# Mutating an antibody Fv against a Vibrio DUF6434 domain-containing protein

The target, a DUF6434 domain-containing protein from Vibrio: MKKVDWHKNQIDDSTVITDSYKTTQNVRRYFKSKLGEQFKFDRDFMQWMNNATGLTMGDALQEWAKRNQVDS

The starting Fv, numbered sequentially along each chain: VH: EVQLVESGAEVKKPGSSVKVSCKASGDTSEYPVYSWVRQAPGQGLEWMGGILPSRGITNYAQKFQGRVTITADESTSTAYMELSSLRSEDTAVYYCARRGGDVEDGYYIYSGLAVWGQGTTVTVSS VL: QSALTQPASVSGSLGQSVTISCTGSSSLVLLLGRISWYQQHPGKAPNLMIYDTNRASGVSNRFSGSKSGNTASLTISGLQAEDEADYYCSSGPGFTYIVFGGGTKLTVL

The predicted pose of the binder on its target:
């Protein structure tokens, strides 16, 4: 089975979060391309990503959006 | 070949709960992901939520947040959807579905909801 | 109300082509990624026809998907009576957060 190179491979919405997942600059570029250059991981979301094996990067983007929606 | 078989039709009173099961057979995916989609009579498809059983991760559509609980039992390859505080508007066919595209060139690739259960009719009436 | 807009109905004659559109609102489509298409006959579960621009396994090459800007299109060529059904587009980067369009009834004349 091919592994995703989280440092070099192109990441898009369909990319599956594998057991080898690491929060790299390539991963940060993916989120910045979707959310803007001011995007930053917080600790809770980083931990969520580390437990999200089997989901896609698009799923992760939606989880971020859910957590960061406008407060009530 | 993956097949999904859902539990039988249900008739429920307002205010009660329903739990629909969805048994998968022939699924060899390492990380199966299941969704629940409903369709009221004469209406369109409405996504309710999904689950990644291997990690216990769930997400729910905002409309159903607080009323829906999706669970799974990996030992029996069965997913469950429970909807509480039922109203007449919850009368619908409830489908389970499984994400397709297990592997392409050594990567898991999303390919939509490739496999569907036969649907479970839930009728809510006094 | 769906963030993906489809016409309520379309029609076409036997042997002709028809195109069904699916247009996203600016607040959703760019974050949601790929569009999929489902066919549903009365009393049956939906059936995946297209994911992004690729046909699902076993789907006739008479069905094709395309996209331009905020609009995805399903084109059915060589219309047959069996193509008369409801068609739904959907969007979501994975299937955890999935939005369906309102559906389009295709009538074959």
């Amino acid at each position: 089975m091919k592994k995703v190179d989280w440092h070099k491979n192109q990441i898009d919405d369909s990319t599956v979060i594998t057991d080898s997942y690491k929060t790299t600059q390539n991963v940060r570029r993916y989120f910045k391309s979707k959310l803007g250059e001011q995007f930053k991981f917080d600790r809770d979301f980083m931990q969520w990503m580390n437990n999200a094996t089997g989901l896609t990067m698009g799923d992760a983007l939606q989880e971020w959006a859910k957590r960061n929606q406008v407060d009530s | 070949e993956v097949q999904l078989v859902e539990s039988g039709a249900e008739v429920k009173k307002p205010g009660s709960s329903v739990k629909v099961s969805c048994k998968a057979s022939g699924d060899t995916s390492e990380y199966p992901v299941y969704s629940w989609v409903r369709q009221a009579p004469g209406q369109g498809l409405e996504w309710m939520g999904g689950i990644l059983p291997s990690r216990g991760i769930t997400n729910y559509a905002q409309k159903f947040q607080g009323r829906v609980t999706i669970t799974a039992d990996e030992s029996t390859s069965t997913a469950y959807m429970e909807l509480s505080s039922l109203r007449s508007e919850d009368t619908a066919v409830y489908y389970c579905a499984r994400r397709g595209g297990d592997v392409e060139d050594g990567y898991y690739i999303y390919s939509g909801l490739a496999v569907w259960g036969q649907g479970t009719t839930v009728t809510v009436s006094s | 109300q769906s963030a993906l807009t489809q016409p309520a109905s379309v029609s076409g004659s036997l042997g002709q082509s028809v195109t069904i559109s699916c247009t996203g609102s600016s607040s959703l489509v760019l974050l949601l990624g790929r569009i999929s298409w489902y066919q549903q006959h009365p009393g049956k579960a939906p059936n995946l026809m297209i994911y992004d621009t690729n046909r699902a396994s076993g789907v006739s090459n008479r069905f094709s998907g395309s996209k331009s800007g905020n609009t995805a299109s399903l084109t059915i060529s060589g219309l047959q009576a069996e193509d008369e059904a409801d068609y739904y587009c959907s969007s979501g980067p994975g299937f955890t957060y999935i939005v369906f369009g309102g559906g389009t009834k295709l009538t074959v004349l």

Every structure and binding outcome here is a computed prediction, not a measurement.

## Heavy-chain I109V

With heavy-chain I109V, predicted binding stays put. In CDR-H3, the isoleucine only grazes target S14 and V16. The shorter valine packs against S14, and neighboring heavy-chain Y110 picks up target T56, but this small rearrangement brings no net benefit. The starting design remains the template, the best design so far, on which the next variant is built.

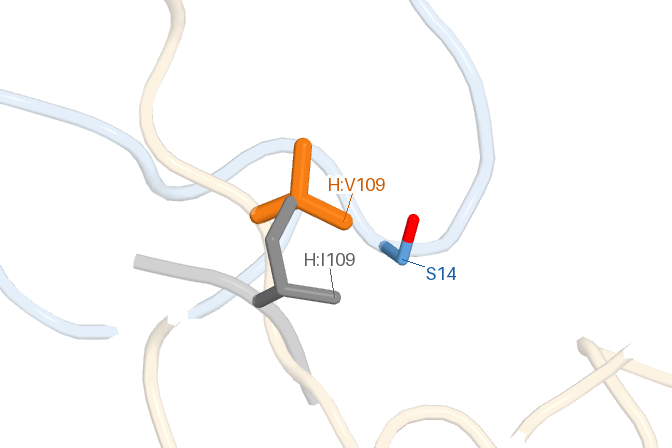
Heavy-chain I109V beside target S14, with the old side chain in gray, the new one in orange and target residues in blue. Throughout, dashed lines are the polar contacts of just the one model drawn; the text goes by what most predictions agree on, which may be fewer bonds.

## Heavy-chain I57V + light-chain G33A

For heavy-chain I57V + light-chain G33A, the computed change in binding is negligible. Trimming the CDR-H2 isoleucine removes its contact with target L55, while the alanine in CDR-L1 brushes target D13 just as the glycine does. The isoleucine's contact seems dispensable, although the two mutations could offset each other. Neither is kept.

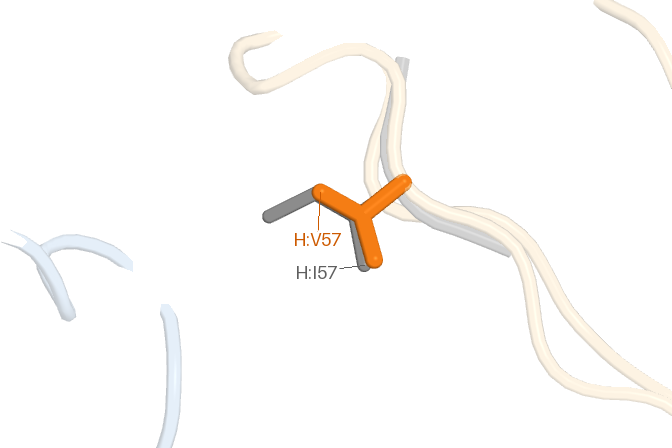
Heavy-chain I57V, with the old binder laid onto the new pose and no target residue near enough to draw.

## Light-chain L31W

Modeling suggests that light-chain L31W does not affect recognition of the target. This CDR-L1 leucine sits loosely against target K34, L61 and Q62. Tryptophan instead skims target D13, and light-chain L32 settles onto target L61. The large ring finds no close packing of its own, and the template keeps its leucine.

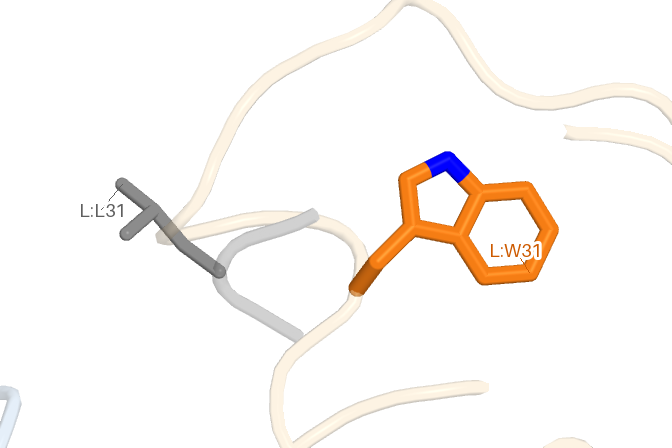
Light-chain L31W, with the old binder superimposed on the new pose and no target residue in drawing range.

## Light-chain R34T

If we introduce light-chain R34T, we expect steady binding. The CDR-L1 arginine forms a salt bridge with target D12. Threonine gives that up for a backbone hydrogen bond with target D13, while light-chain L31 reaches target S72. The new contacts plausibly make up for the lost charge pair, and the template is unchanged.

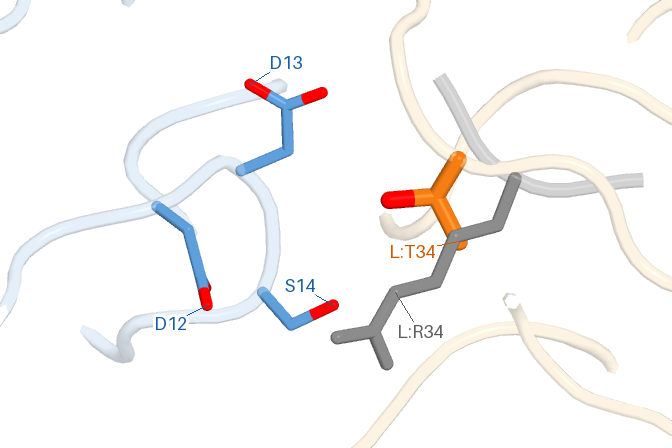
Light-chain R34T with target D12, D13 and S14.

## Heavy-chain Y110R

All told, the heavy-chain Y110R variant is predicted to bind the target more strongly. The contacts do not explain why. The CDR-H3 tyrosine rests against target S14, whereas arginine hardly reaches it, and heavy-chain Y108 loses its packing with target V16. One possibility is that a positive charge suits the neighborhood of the target's acidic D12 and D13, since electrostatic attraction needs no direct contact. This variant becomes the template.

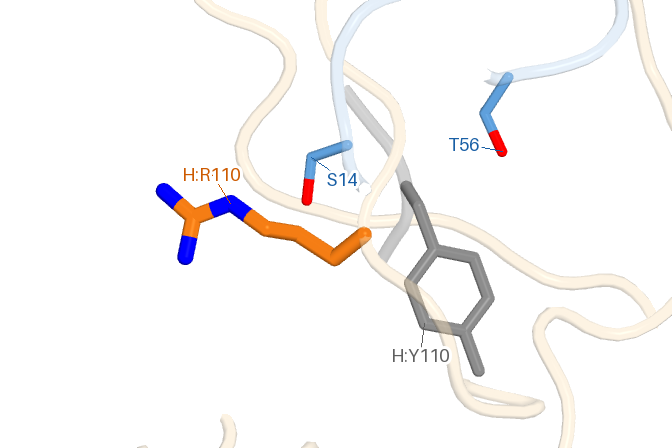
Heavy-chain Y110R with target S14 and T56.

## Heavy-chain D105Y

Introducing heavy-chain D105Y is expected to leave binding intact. Aspartate and tyrosine both make only glancing contact with target K2, so this CDR-H3 position seems to make little use of either a charge or a ring. Further along the loop, heavy-chain Y108 gains packing and I109 a backbone hydrogen bond, both with target S14. The mutation is not carried forward.

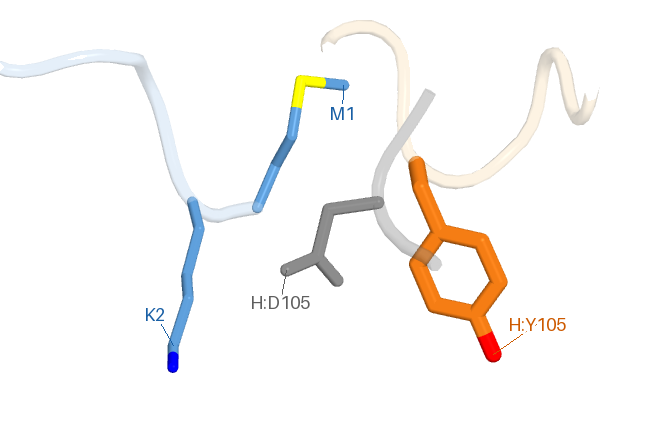
Heavy-chain D105Y with target M1 and K2.

## Light-chain G94D

With light-chain G94D, modeled binding goes down. The CDR-L3 glycine has no lasting contact with the target, and aspartate comes just within reach of target D59. Bringing two carboxylates together may be unfavorable, or the loop may need glycine's flexibility. Heavy-chain R99 gains a hydrogen bond to the backbone of target G54, and heavy-chain Y108 meets target S14, but these do not compensate. Glycine stays.

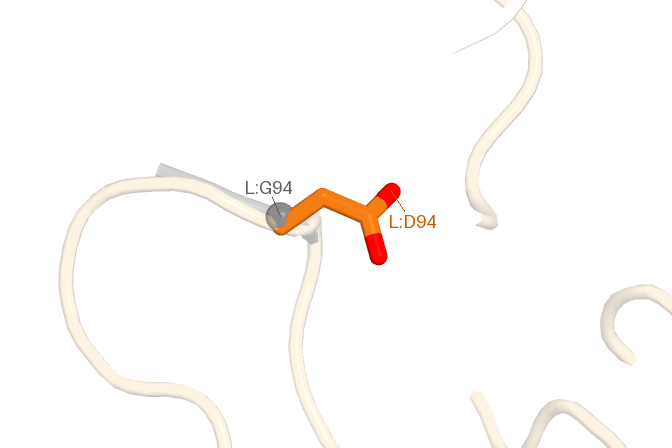
Light-chain G94D, with no target residue close enough to show.

## Heavy-chain R55D + Y107R

For heavy-chain R55D + Y107R, the predicted change in binding is a decrease. In CDR-H2, R55 hydrogen-bonds to target T53 and the backbone of target N51. The shorter aspartate loses these bonds and merely brushes target N51, A52 and T53.

In CDR-H3, Y107 lies against target K2, K3, V4 and T18. Arginine retains K3, V4 and a main-chain hydrogen bond with target V16, but it loses K2 and T18 and puts a positive charge near lysines. Either mutation could be responsible, and both are dropped.

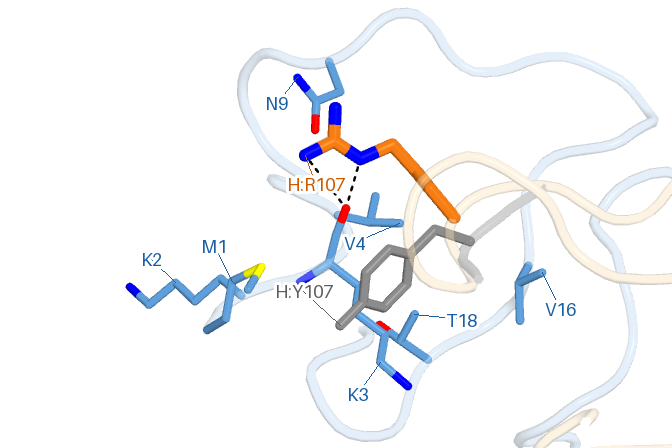
Heavy-chain Y107R with target residues including K2, K3, V4, V16 and T18.

## Heavy-chain I109S

Modeling suggests that heavy-chain I109S makes little difference to recognition. Serine loses the isoleucine's packing with target V16 but preserves the main-chain hydrogen bond to target S14, which needs no particular side chain. Meanwhile, heavy-chain L52 meets target G54, and heavy-chain Y108 meets target S14. As with valine, the full bulk of isoleucine appears unnecessary. The template stays as it is.

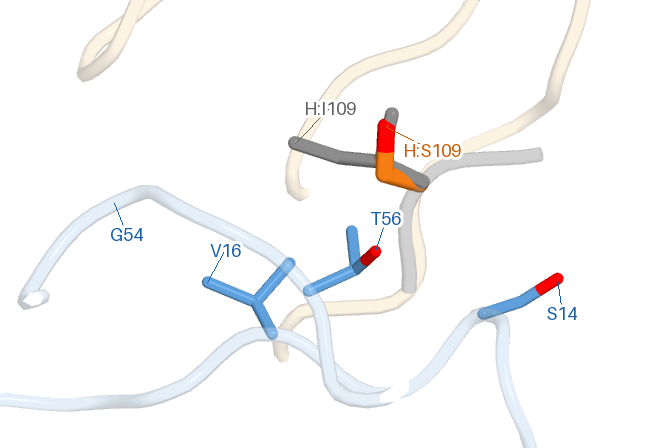
Heavy-chain I109S with target S14, V16, G54 and T56.

## Light-chain S91I

If we introduce light-chain S91I, the prediction is steady binding. Neither serine nor isoleucine makes a persistent target contact from this CDR-L3 position, so the added hydrophobic surface probably covers nothing on the target. Heavy-chain Y107 gains contact with target M1, to no evident advantage. Serine is retained.

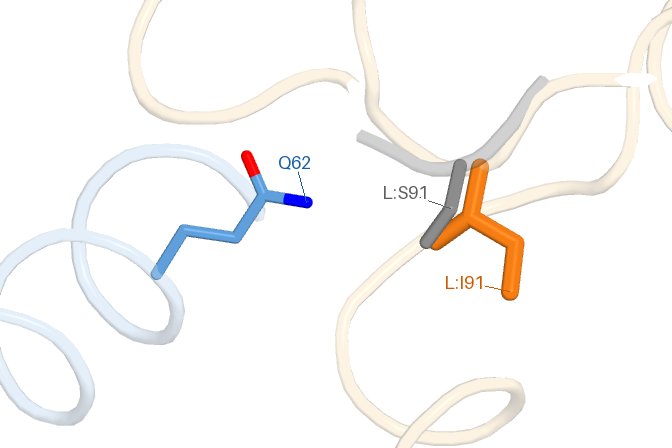
Light-chain S91I with target Q62.

## Light-chain T96A

Overall, the light-chain T96A variant is computed to bind more strongly. In the template, this CDR-L3 threonine packs against Q62 on a target helix. Alanine keeps that packing and adds a backbone hydrogen bond to Q62. Light-chain F95 also gains a backbone hydrogen bond, to target D59, while light-chain P93 lets go of Q62. A smaller, unbranched side chain probably lets the loop's backbone approach the polar face of the helix. T96A joins heavy-chain Y110R in the template.

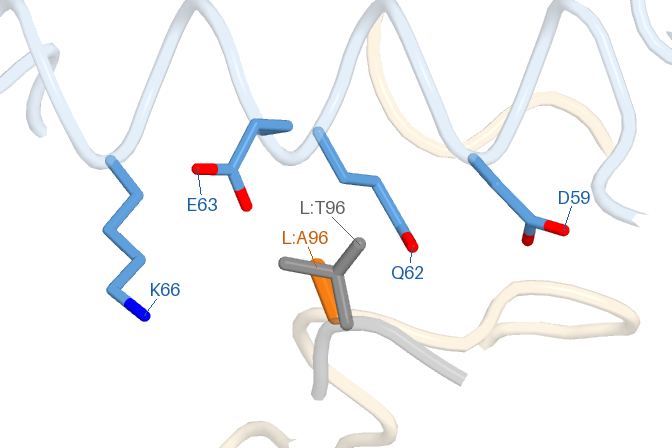
Light-chain T96A with target D59, Q62, E63 and K66.

## Heavy-chain R99Y + I109M

Introducing heavy-chain R99Y + I109M is predicted to lower binding sharply. The variant cannot be placed reliably on the target, so its contacts are unknown. In the template's CDR-H3, R99 forms a salt bridge with target D59, and I109 bonds to the backbone of target S14 while touching target V16 and T56. Tyrosine cannot supply the charge, and position 109 tolerates valine and serine, so the lost salt bridge is the likelier cause. Neither mutation is tested alone, however, and methionine may contribute. Both are discarded.

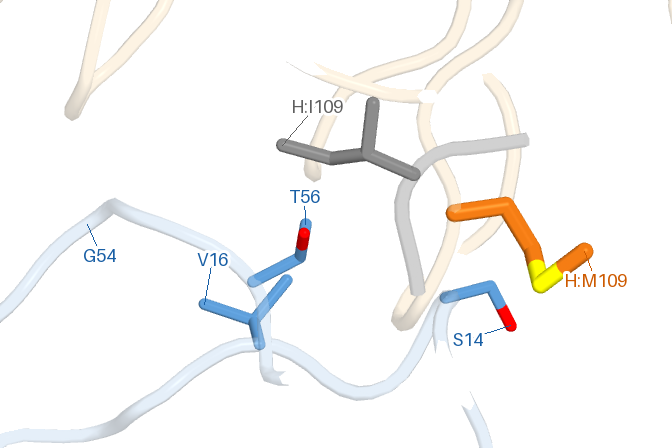
Heavy-chain I109M, with the variant laid onto the earlier design's pose, beside target S14, V16, G54 and T56.

## Heavy-chain P53A

With heavy-chain P53A, predicted binding falls. Neither residue holds a target contact from this CDR-H2 position, so the effect is presumably indirect, perhaps through the loss of proline's rigidity. Nearby, heavy-chain L52 gains target G54, and heavy-chain R55 bonds to the backbone of target N51. Farther off, light-chain P93 meets target D59, but heavy-chain Y107 leaves target M1, and light-chain F95 and A96 lose their backbone hydrogen bonds to the helix. Proline stays.

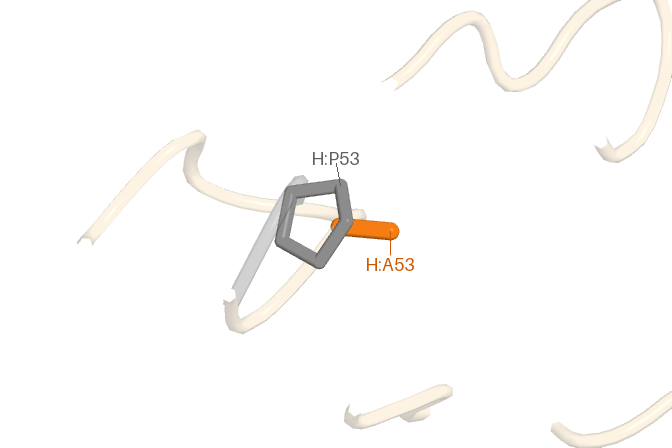
Heavy-chain P53A, with no target residue near enough to draw.

## Light-chain L31I

For light-chain L31I, the modeled change in binding is a decrease. In the current template, leucine nestles against target L35 and L61. Isoleucine, which branches closer to the backbone, engages neither. Light-chain P93 gains target D59 and Q62, but the backbone hydrogen bonds of light-chain F95 and A96 again disappear. Shape seems to matter once this position is well packed, whereas the tolerated tryptophan replaces a leucine that is only loosely engaged. The template keeps leucine.

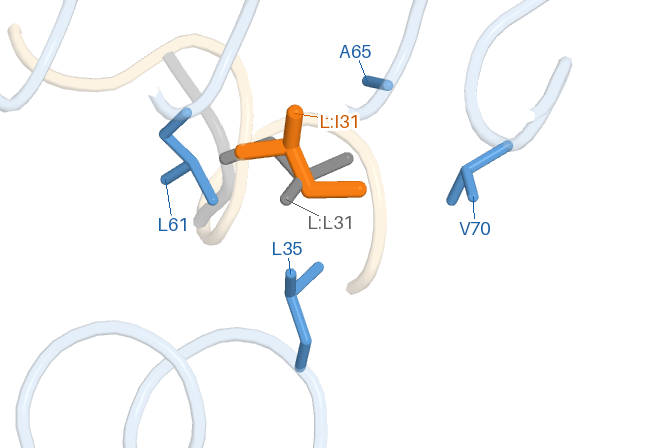
Light-chain L31I with target L35, L61, A65 and V70.

## Light-chain G33E

Modeling suggests that light-chain G33E hinders recognition of the target. The CDR-L1 glycine lightly touches target D13. Glutamate forms a salt bridge with target K34, but also brings its negative charge close to D13. Light-chain L30 gains target L61, while light-chain L32 loses its packing and A96 its hydrogen bond with target Q62. Since alanine is tolerated here in an earlier paired variant, glutamate's charge or length is the probable liability. The mutation is left behind.

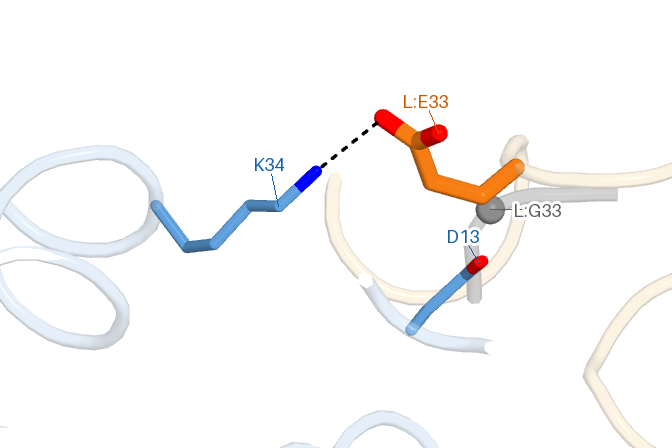
Light-chain G33E with target D13 and K34.

## Heavy-chain G106Y + I109G

If we introduce heavy-chain G106Y + I109G, we expect tighter binding. Position 106 in CDR-H3 has no stable target contact as either glycine or tyrosine. At 109, glycine gives up the main-chain bond to target S14 and the packing with target V16 and T56, and only grazes S14 and T56.

The binder also shifts on the target. Heavy-chain Y107 leaves target M1, K2 and K3, heavy-chain Y31 takes up M1, and heavy-chain V103 settles against target V16 and G54. The benefit may come from this reseating, though neither mutation can be credited alone. Both are kept.

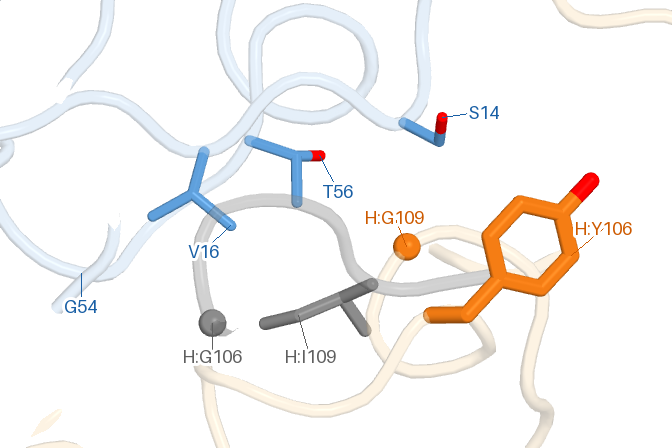
Heavy-chain G106Y + I109G with target S14, V16, G54 and T56.

## Heavy-chain G106Y + I109G + Y110R + light-chain T96A

The best design overall: VH: EVQLVESGAEVKKPGSSVKVSCKASGDTSEYPVYSWVRQAPGQGLEWMGGILPSRGITNYAQKFQGRVTITADESTSTAYMELSSLRSEDTAVYYCARRGGDVEDYYYGRSGLAVWGQGTTVTVSS VL: QSALTQPASVSGSLGQSVTISCTGSSSLVLLLGRISWYQQHPGKAPNLMIYDTNRASGVSNRFSGSKSGNTASLTISGLQAEDEADYYCSSGPGFAYIVFGGGTKLTVL

This Fv is predicted to bind far better than the starting design, and its interface is modeled with confidence.

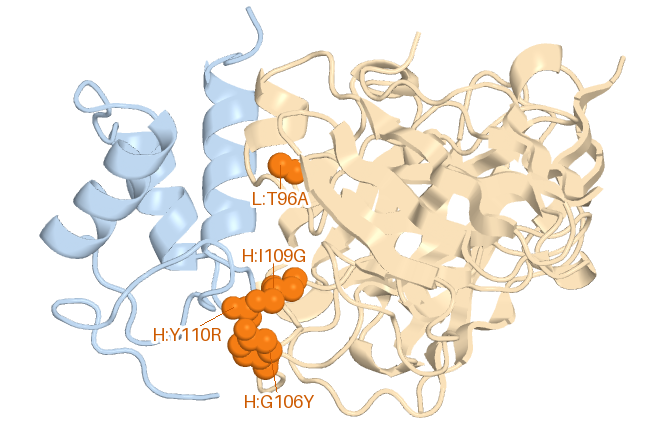
The whole final complex, with the target in pale blue, the binder in pale orange and side chains that differ from the start as orange spheres.

## What this target wants from a binder

The predictions favor arginines facing the target's acidic and polar residues. In the final model, heavy-chain R99 pairs with target D59, heavy-chain R55 hydrogen-bonds to target N51, and heavy-chain R110 to target S14. Light-chain R34 pairs with target D13, although threonine is tolerated there in the starting design.

Hydrophobic and aromatic side chains supply the packing. Heavy-chain Y31, L52, V103 and Y108 cover target M1, V16 and T53 through T56, while light-chain L28, L31, L32, F95 and Y97 line the helical stretch from target G58 to A65. A small residue is favored at light-chain 96, where the loop's backbone bonds to that helix, and heavy-chain 109 needs no bulk.

The predictions disfavor acidic residues at light-chain 33 and 94, near target D13 and D59, as well as isoleucine at light-chain 31 and alanine in place of heavy-chain P53. On the less certain evidence of paired mutations, they also favor leaving heavy-chain R55, Y107 and especially R99 in place.